# Tuning a nanobody against a bacterial ABM domain protein

The target is an ABM domain-containing protein from a candidate division KSB1 bacterium, possibly a single domain of it. The site is a mostly helical surface with small and hydrophobic residues among charged and polar ones, plus a neighbouring loop.

Target sequence: MTILKLTVFIKPQKRTEFLQAMQSLILAAPPELGCLERAVYQRIDDENAYCCVQIWESQEKMAAHVNTDRFKALLGAIQVLGEKNELSQSVLYPLKAKAEIRP

Starting nanobody, 119 residues: QVQLVESGGGLVQAGGSLRLSCTASGRTSSIEAMAWFRQAPGKEREFLATVFFRSGSTYYMDSVKGRFTISRDKGKNTVYLQMDSLKPEDTAVYYCTAMLEGSYYFDYWGQGTQVTVSS

This is the structural model for those sequences.
């Protein structure tokens, strides 16, 4: 599994515009095949800090998603709303030596 | 290494229309998308619409959806913003921007063109 993480520190006066962009460009459409989870979180200790998390079944499907026009449109839409925007990925390493596969 | 020049701004009455143009020059073969932003007096910049060159896909913010149309002149690296049913709150400087292949950001900006909508 691969985690796609977008961290955004929003200018206080831009919060409503940010939430509208997330809703219209990402959350309004159903998740794509291979997207296991998609959520937007707000930090409890900073009302202007947001984290958009997507969990993908594979890196290949996540990489295809980040190269879509829709995802790039989202990044463009929020480009001027934040003090700092960071896009990152993480690969899960099993705690066990072998991966466990379940139907 | 991409230069963007906007044109078509001006004064228009509420309910009227304007068409903005933006022409890219320089390393234009690397352009993946072009977009329009605006900045109203006393406000921060706002994304409006984008068009992607390879797919032709367009995306709009809700504030302009249905009134504004972004389009591209294939082969000229020129994009347009058709603005219909203009309102006084559309008064702003409109910026043309470009995203290059391999980027996730609109890093190239024109000088802007003023649009003023009178009531």
């Amino acid at each position: 599994m691969t985690i796609l993480k977008l961290t955004v520190f929003i200018k206080p006066q831009k919060r409503t515009e940010f939430l509208q962009a997330m809703q219209s460009l990402i959350l309004a459409a159903p998740p794509e095949l291979g997207c296991l989870e998609r959520a937007v979180y707000q930090r409890i200790d900073d009302e202007n800090a947001y984290c958009c998390v997507q969990i993908w079944e594979s890196q290949e499907k996540m990489a295809a998603h980040v190269n879509t026009d829709r995802f790039k449109a989202l990044l463009g839409a929020i480009q001027v709303l934040g003090e700092k925007n960071e896009l990152s990925q993480s690969v899960l390493y099993p705690l066990k030596a072998k991966a466990e596969i379940r139907p | 290494q991409v230069q963007l020049v906007e044109s078509g701004g001006g004064l228009v009455q509420a309910g009227g229309s304007l068409r903005l143009s933006c022409t890219a020059s320089g390393r234009t073969s690397s352009i993946e998308a072009m977009a329009w932003f605006r900045q109203a007096p006393g406000k921060e910049r706002e994304f409006l619409a984008t068009v992607f060159f390879r797919s032709g896909s367009t995306y709009y913010m809700d504030s302009v959806k249905g009134r504004f149309t972004i389009s591209r002149d294939k082969g000229k690296n020129t994009v347009y913003l058709q603005m219909d049913s203009l309102k006084p709150e559309d008064t702003a400087v409109y910026y043309c921007t470009a995203m290059l292949e391999g980027s996730y950001y609109f890093d190239y900006w024109g000088q802007g063109t003023q649009v003023t909508v009178s009531s």

All structures and binding effects here come from computation, not measurement. Numbering runs sequentially along each chain rather than by an antibody scheme. Each trial changes the binder and is compared with the parent sequence, meaning the best design so far.

## 1. Positions 104 and 106

With proline in place of Tyr104 and valine in place of Phe106, predicted affinity falls far below that of the parent sequence. In the parent's CDR3 loop, Tyr104 lies against target Lys72 and Leu75, while Phe106 covers target Gly76 and has a backbone hydrogen bond with Gln79. The variant cannot be placed reliably, perhaps because both rings are gone.

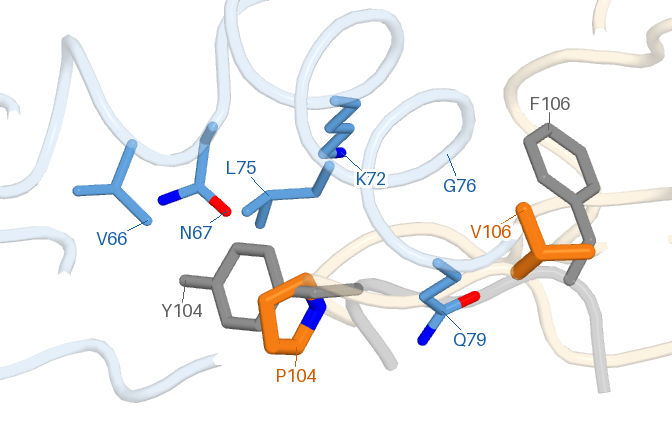
Proline in place of Tyr104 and valine in place of Phe106, with old side chains gray, new ones orange, and target residues including Lys72, Leu75 and Gly76 blue. Each close-up shows one of several predicted models, with close polar atoms joined by dashes; a bond that most other predictions lack is treated as absent in the text.

## 2. Positions 32, 57, 99 and 105

If we put tryptophan in place of Glu32, asparagine in place of Ser57, glutamate in place of Met99 and serine in place of Tyr105, we can expect much looser binding. Target Lys72 originally forms a salt bridge with binder Glu32 and rests against Met99. Disturbing both may matter, but no dependable complex emerges to show it.

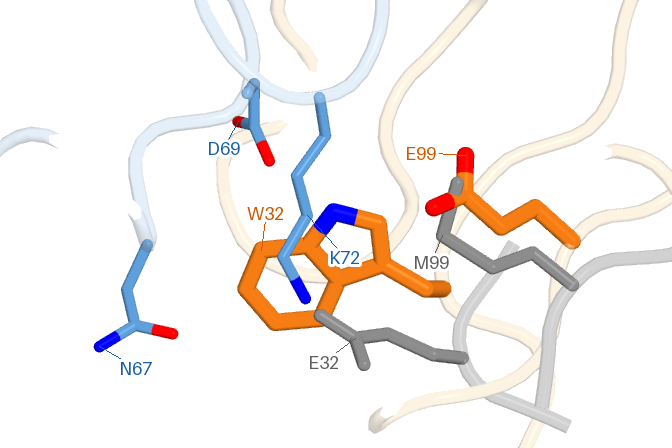
Tryptophan in place of Glu32 and glutamate in place of Met99, near target Asp69 and Lys72.

## 3. Positions 32, 52 and 104

The variant with phenylalanine in place of Glu32, isoleucine in place of Phe52 and tryptophan in place of Tyr104 seems, as modelled, to bind far less strongly. All the original residues touch target Lys72, so its surroundings are again disturbed. The new arrangement is uncertain.

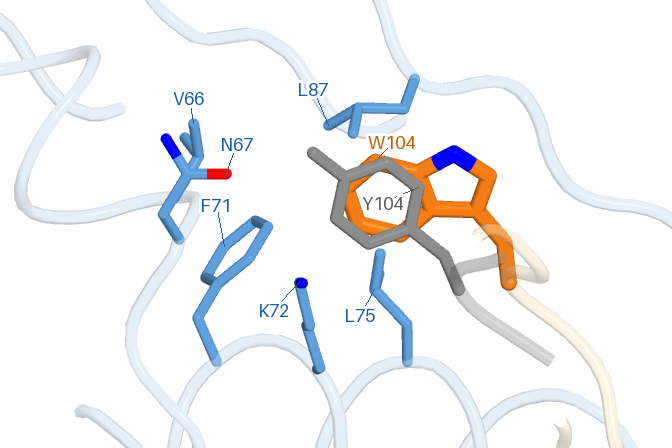
Tryptophan in place of Tyr104, beside target Lys72, Leu75 and Leu87.

## 4. Positions 57 and 106

With alanine in place of Ser57 and lysine in place of Phe106, computed affinity drops sharply, leaving no clear binding mode. Binder Ser57 only grazes target Asp69, so the lysine is the likelier cause. Target Gly76 has no side chain, and the flat patch it leaves should suit a ring better than a charge.

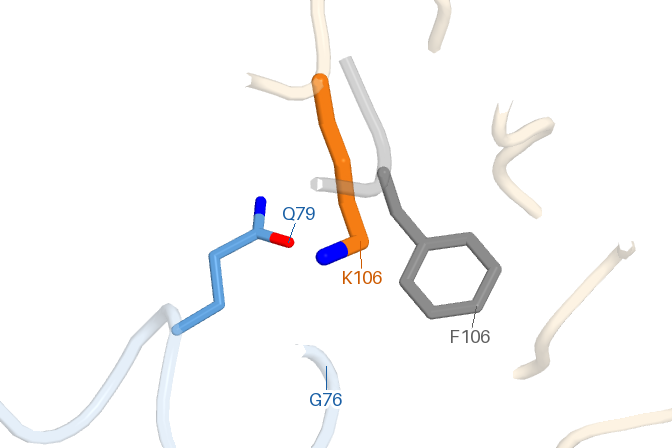
Lysine in place of Phe106, overlaid on the parent's pose beside target Gly76 and Gln79.

## 5. Positions 52, 57, 59 and 105

Put tyrosine in place of Phe52, leucine in place of Ser57, tryptophan in place of Tyr59 and leucine in place of Tyr105, and the prediction is much looser binding. In CDR2, Tyr59 fits among target Leu25, Asp69, Arg70 and Ala73 and hydrogen-bonds to the Arg70 backbone. Tryptophan may be too bulky there, though the modelled complex is too doubtful to tell.

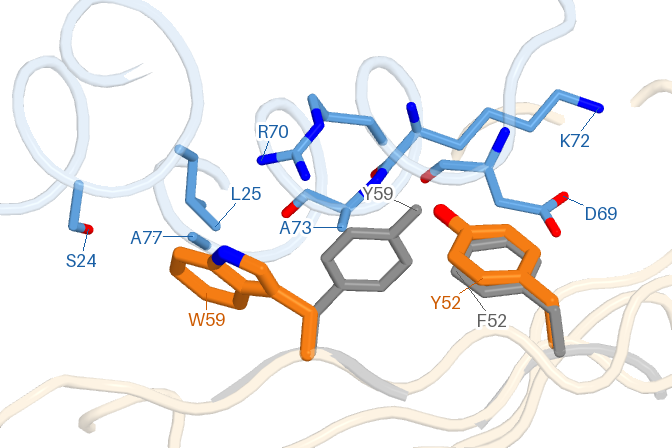
Tryptophan in place of Tyr59 and tyrosine in place of Phe52, overlaid on the parent's pose near target Leu25, Asp69 and Ala73.

## 6. Positions 52 and 104

With proline in place of Phe52 and tryptophan in place of Tyr104, the modelled variant appears to bind less strongly than the parent sequence. Phe52 spans target Asp69, Lys72 and Ala73, whereas proline scarcely reaches Asp69. Tryptophan keeps target Leu75 but trades Lys72 for Leu87. The binder shifts, losing its hydrogen bonds from Arg45 to target Lys14 and from Ser55 to target Asp69.

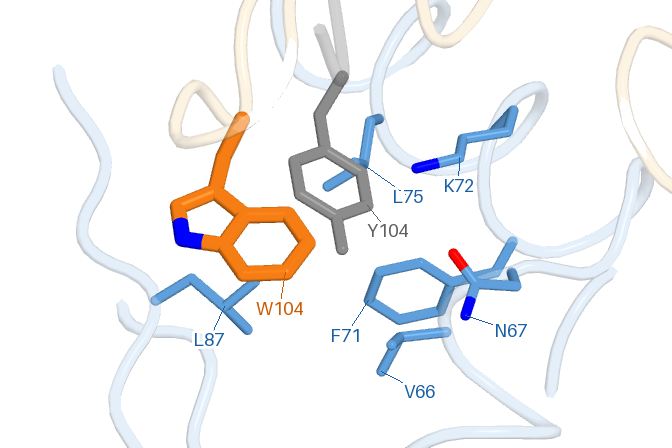
Tryptophan in place of Tyr104, with target Lys72, Leu75 and Leu87.

## 7. Positions 52, 59 and 105

Given serine in place of Phe52 and phenylalanine in place of both Tyr59 and Tyr105, predicted affinity decreases greatly. No trustworthy structure results. Serine is too small to replace the ring against target Lys72 and Ala73, and binder Phe59 has no hydroxyl for the target Arg70 backbone, but these effects cannot be separated.

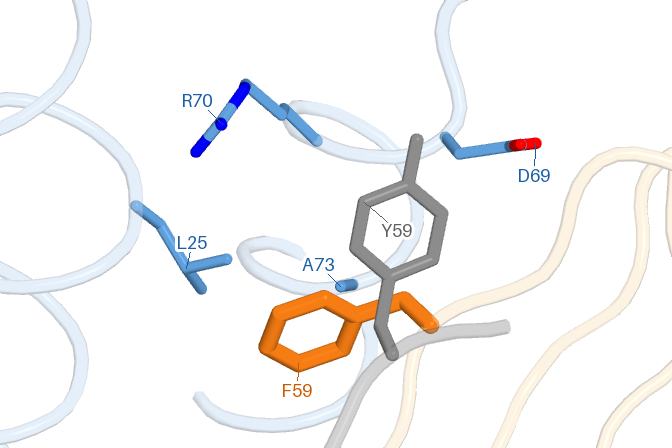
Phenylalanine in place of Tyr59, among target Leu25, Asp69, Arg70 and Ala73.

## 8. Positions 104 and 106

If we introduce arginine in place of Tyr104 and asparagine in place of Phe106, computed binding becomes far looser. The binder finds no convincing position. Polar side chains are probably poor substitutes for the rings covering target Leu75 and Gly76, and arginine brings a like charge toward target Lys72.

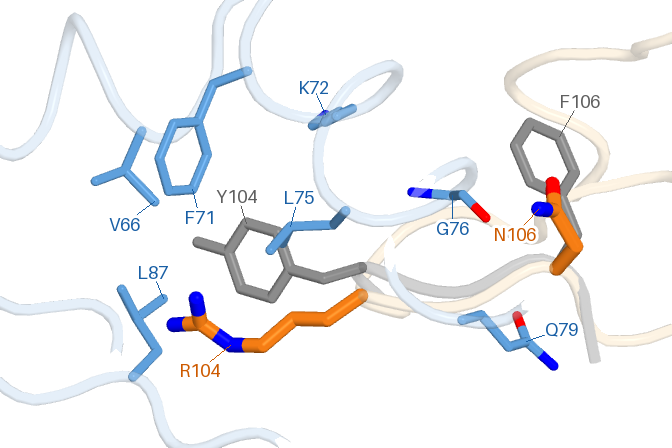
Arginine in place of Tyr104 and asparagine in place of Phe106, near target Lys72, Leu75 and Gly76.

## 9. Positions 59, 104 and 105

A variant carrying serine in place of Tyr59, arginine in place of Tyr104 and tryptophan in place of Tyr105 looks much weaker in the prediction. Its contacts are unresolved. Removing the rings that meet target Leu25 and Leu75 plausibly loosens CDR2 and CDR3 together.

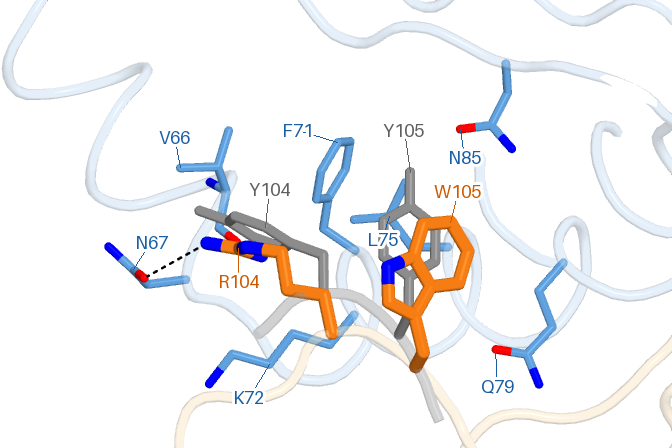
Arginine in place of Tyr104 and tryptophan in place of Tyr105, near target Lys72, Leu75 and Gln79.

## 10. Positions 32, 101 and 106

With tyrosine in place of Glu32, aspartate in place of Glu101 and tyrosine in place of Phe106, expected affinity falls steeply. Binder Glu101 has no stable contact, so suspicion falls on losing the salt bridge to target Lys72 or adding a hydroxyl near target Gly76. The geometry is too uncertain to decide.

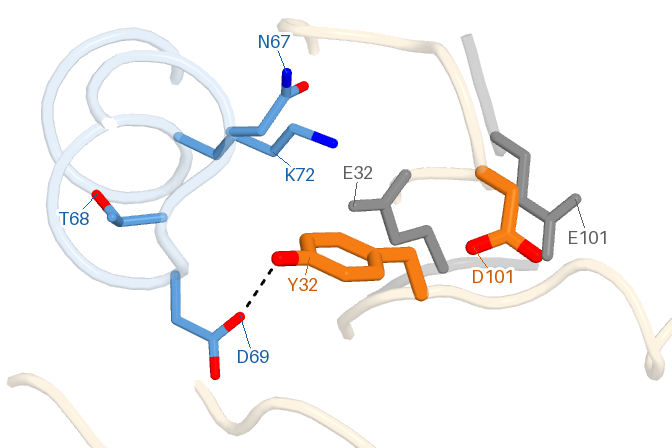
Tyrosine in place of Glu32 and aspartate in place of Glu101, with target Asp69 and Lys72.

## 11. Positions 32, 57 and 59

If we put threonine in place of Glu32 and phenylalanine in place of both Ser57 and Tyr59, we see tighter predicted binding. Phe57 takes over target Leu25, Asp69 and Arg70, formerly covered by Tyr59, while Phe59 settles on target Ala21, Ser24 and Leu25. Binder Asp62 gains hydrogen bonding to target Gln20, although binder Trp109 leaves target Val80.

Thr32 gives up the salt bridge to target Lys72 but also removes a negative charge near target Asp69. Broader aromatic coverage and less repulsion may both contribute. This variant becomes the parent sequence.

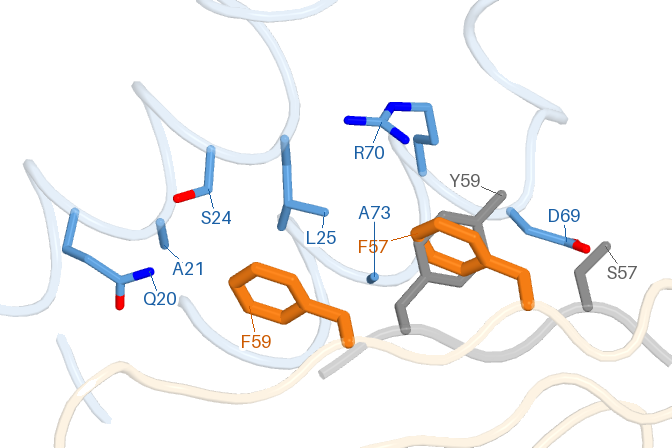
Phenylalanine in place of both Ser57 and Tyr59, with target Ala21, Ser24, Leu25, Asp69 and Arg70.

## 12. Positions 34, 50, 54 and 105

With threonine in place of Met34, serine in place of Thr50, glutamine in place of Arg54 and leucine in place of Tyr105, the modelled variant seems to bind more strongly. Leu105 stays against target Gln79, giving up the parent tyrosine's hydrogen bond to Asn85, and the other changed residues make little or no contact.

The benefit may be indirect: binder Phe57 reaches target Ala73, Phe59 reaches target Ala77, and Tyr104 hydrogen-bonds to the target Val66 backbone. All four changes carry forward.

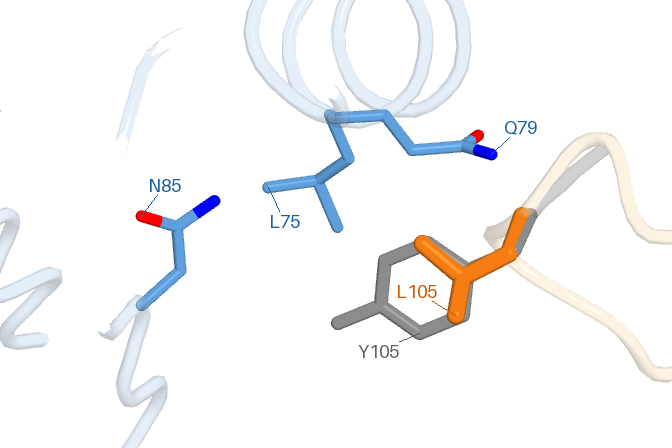
Leucine in place of Tyr105, beside target Leu75, Gln79 and Asn85.

## 13. Positions 52, 55, 104 and 106

With serine in place of Phe52, alanine in place of Ser55 and histidine in place of both Tyr104 and Phe106, computed affinity decreases greatly, and no reliable complex forms. Alanine lacks serine's hydroxyl for bonding to target Asp69. The smaller, more polar histidines probably cover target Leu75 and Gly76 less well.

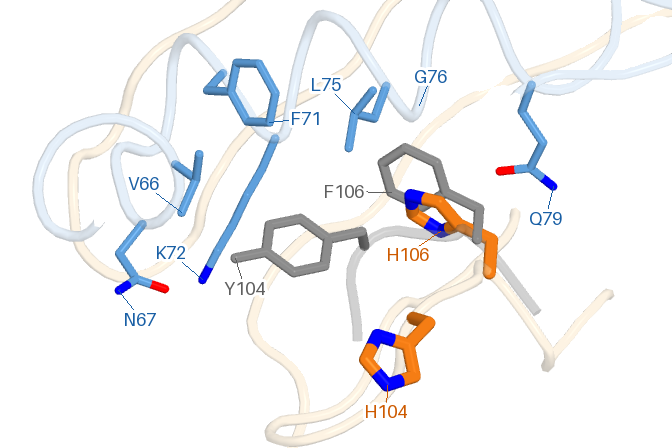
Histidine in place of both Tyr104 and Phe106, overlaid on the parent's pose near target Val66, Leu75 and Gly76.

## 14. Positions 52, 57, 59 and 105

Introduce isoleucine in place of Phe52, serine in place of Phe57, tyrosine in place of Phe59 and tyrosine in place of Leu105, and we can expect far looser binding. Three changes restore starting residues, but the ring at 52 goes too. That presumably strips cover from target Asp69 and Ala73, though the variant's placement is unclear.

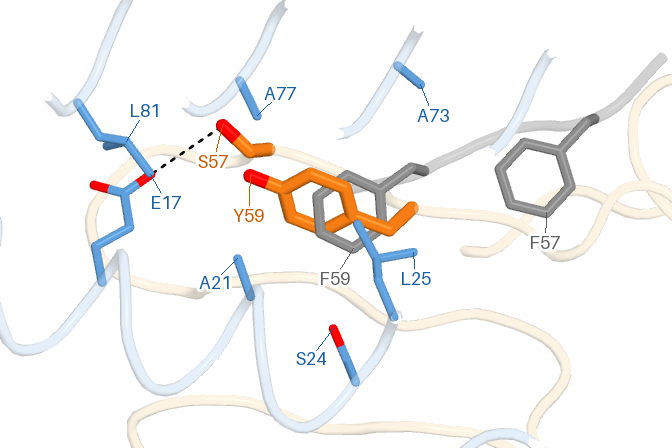
Tyrosine in place of Phe59 and serine in place of Phe57, near target Ala21, Leu25 and Ala73.

## 15. Positions 50 and 106

The variant with alanine in place of Ser50 and methionine in place of Phe106 is predicted to bind far less strongly, without a well-defined orientation. Binder Ser50 merely brushes target Ala73, which points tentatively to position 106. A flexible hydrophobic chain may not match a flat ring over target Gly76.

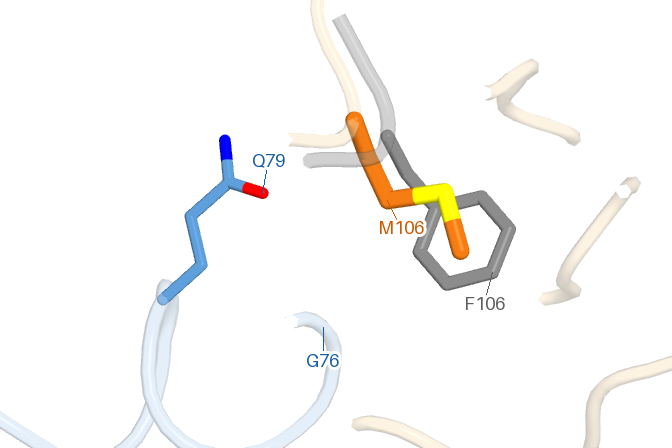
Methionine in place of Phe106, beside target Gly76 and Gln79.

## 16. Positions 33 and 101

With glycine in place of Ala33 and aspartate in place of Glu101, predicted affinity rises above that of the parent sequence. Neither position holds a lasting target contact before or after, so direct contacts do not explain this. The loops may settle differently: backbone hydrogen bonds appear between binder Gln54 and target Asp69, and between binder Tyr60 and Asp62 and target Gln20, while Tyr104 loses its bond to target Asn67. Both changes are kept.

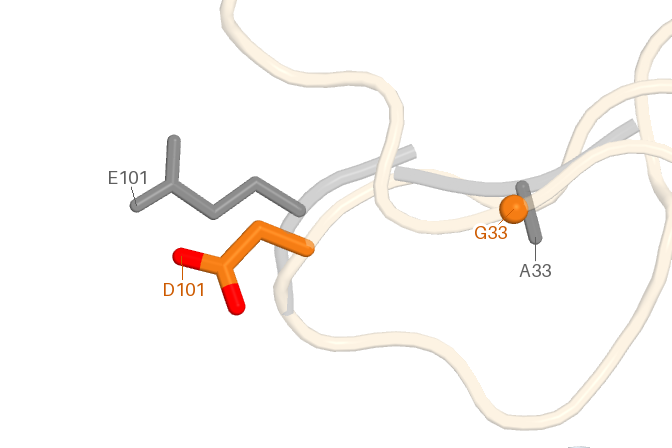
Glycine in place of Ala33 and aspartate in place of Glu101, with no target residue close enough to draw.

## 17. Positions 54, 57 and 104

If we put arginine in place of Gln54, tyrosine in place of Phe57 and aspartate in place of Tyr104, modelled binding is much looser. Arg54 forms a salt bridge with target Asp69 but approaches positive Lys72, and Tyr57 keeps the old ring's partners. Asp104 retains only target Leu75, losing Val66, Phe71 and Lys72, which is probably the main cost.

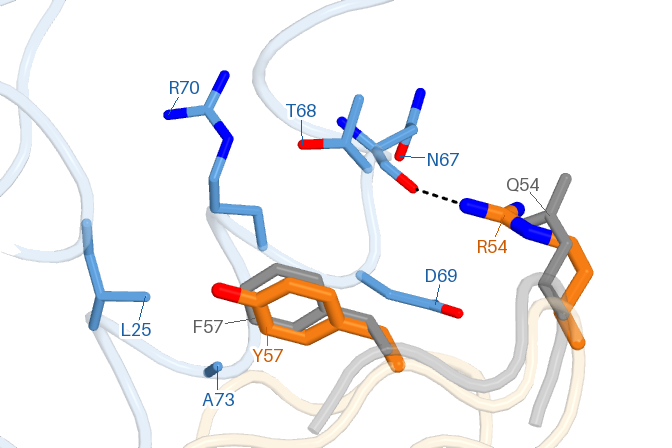
Tyrosine in place of Phe57 and arginine in place of Gln54, near target Leu25, Asn67 and Asp69.

## 18. Positions 52 and 54

With tyrosine in place of Phe52 and lysine in place of Gln54, the computed variant seems to bind about as strongly as the parent sequence. Tyr52 still covers target Asp69, Lys72 and Ala73, and Lys54 keeps the backbone hydrogen bond to Asp69, which needs no particular side chain. Neither change is adopted.

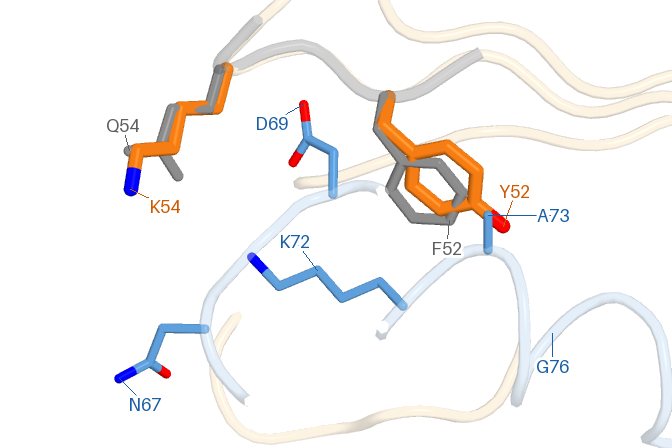
Tyrosine in place of Phe52 and lysine in place of Gln54, near target Asp69, Lys72 and Ala73.

## 19. Positions 32, 50 and 104

With isoleucine in place of Thr32, threonine in place of Ser50 and phenylalanine in place of Tyr104, expected affinity decreases. Ile32 gains packing against target Lys72, and Thr50 still only skims Ala73. Phe104, lacking the hydroxyl, loses the hydrogen bond to target Val66 and contact with Phe71. Binder Phe59 also leaves target Ala21 and Ala77, and Gln54 loses its bond to target Asp69, so the cost may be shared.

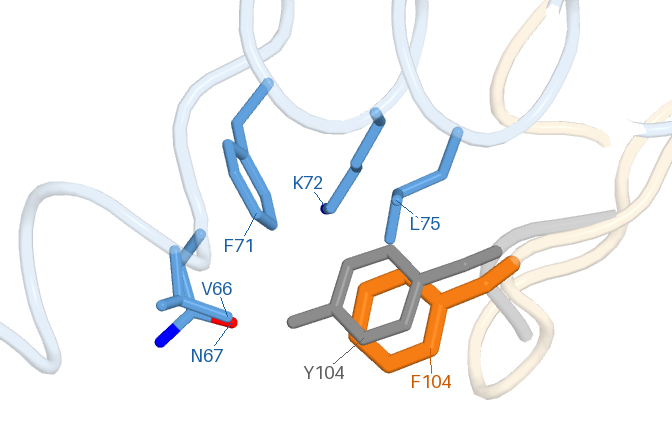
Phenylalanine in place of Tyr104, beside target Val66, Phe71, Lys72 and Leu75.

## What this target wants from a binder

The best design comes from trial 16 and includes the changes from trials 11 and 12. It is predicted to bind far better than the start, with a confidently modelled interface.

Final sequence: QVQLVESGGGLVQAGGSLRLSCTASGRTSSITGTAWFRQAPGKEREFLASVFFQSGFTFYMDSVKGRFTISRDKGKNTVYLQMDSLKPEDTAVYYCTAMLDGSYLFDYWGQGTQVTVSS

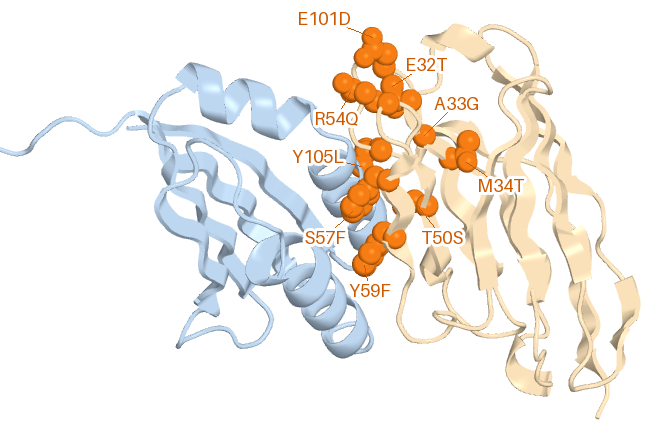
The final complex, with the target pale blue, the binder pale orange and side chains that differ from the start as orange spheres.

The predictions favor aromatic rings laid across the target's helices. In CDR2, that means phenylalanine or tyrosine at 52 against target Lys72 and Ala73, Phe57 over target Leu25 and Arg70, and Phe59 over target Ala21 and Ala77. In CDR3, they favor Tyr104, which packs against target Lys72 and Leu75 while bonding to the Val66 backbone, and Phe106 over target Gly76. Leucine suffices at binder position 105.

Polar contacts surround these rings: binder Gln54 and Ser55 meet target Asp69, binder Tyr60 and Asp62 meet target Gln20, and binder Glu44 and Arg45 hold the target loop from Lys11 to Lys14. The salt bridge from binder position 32 appears dispensable.

The predictions argue against non-aromatic residues at binder position 52 and against replacing Tyr104 or Phe106, even with close relatives. Every such variant fares worse, although each carries other changes too, so these preferences remain inferences.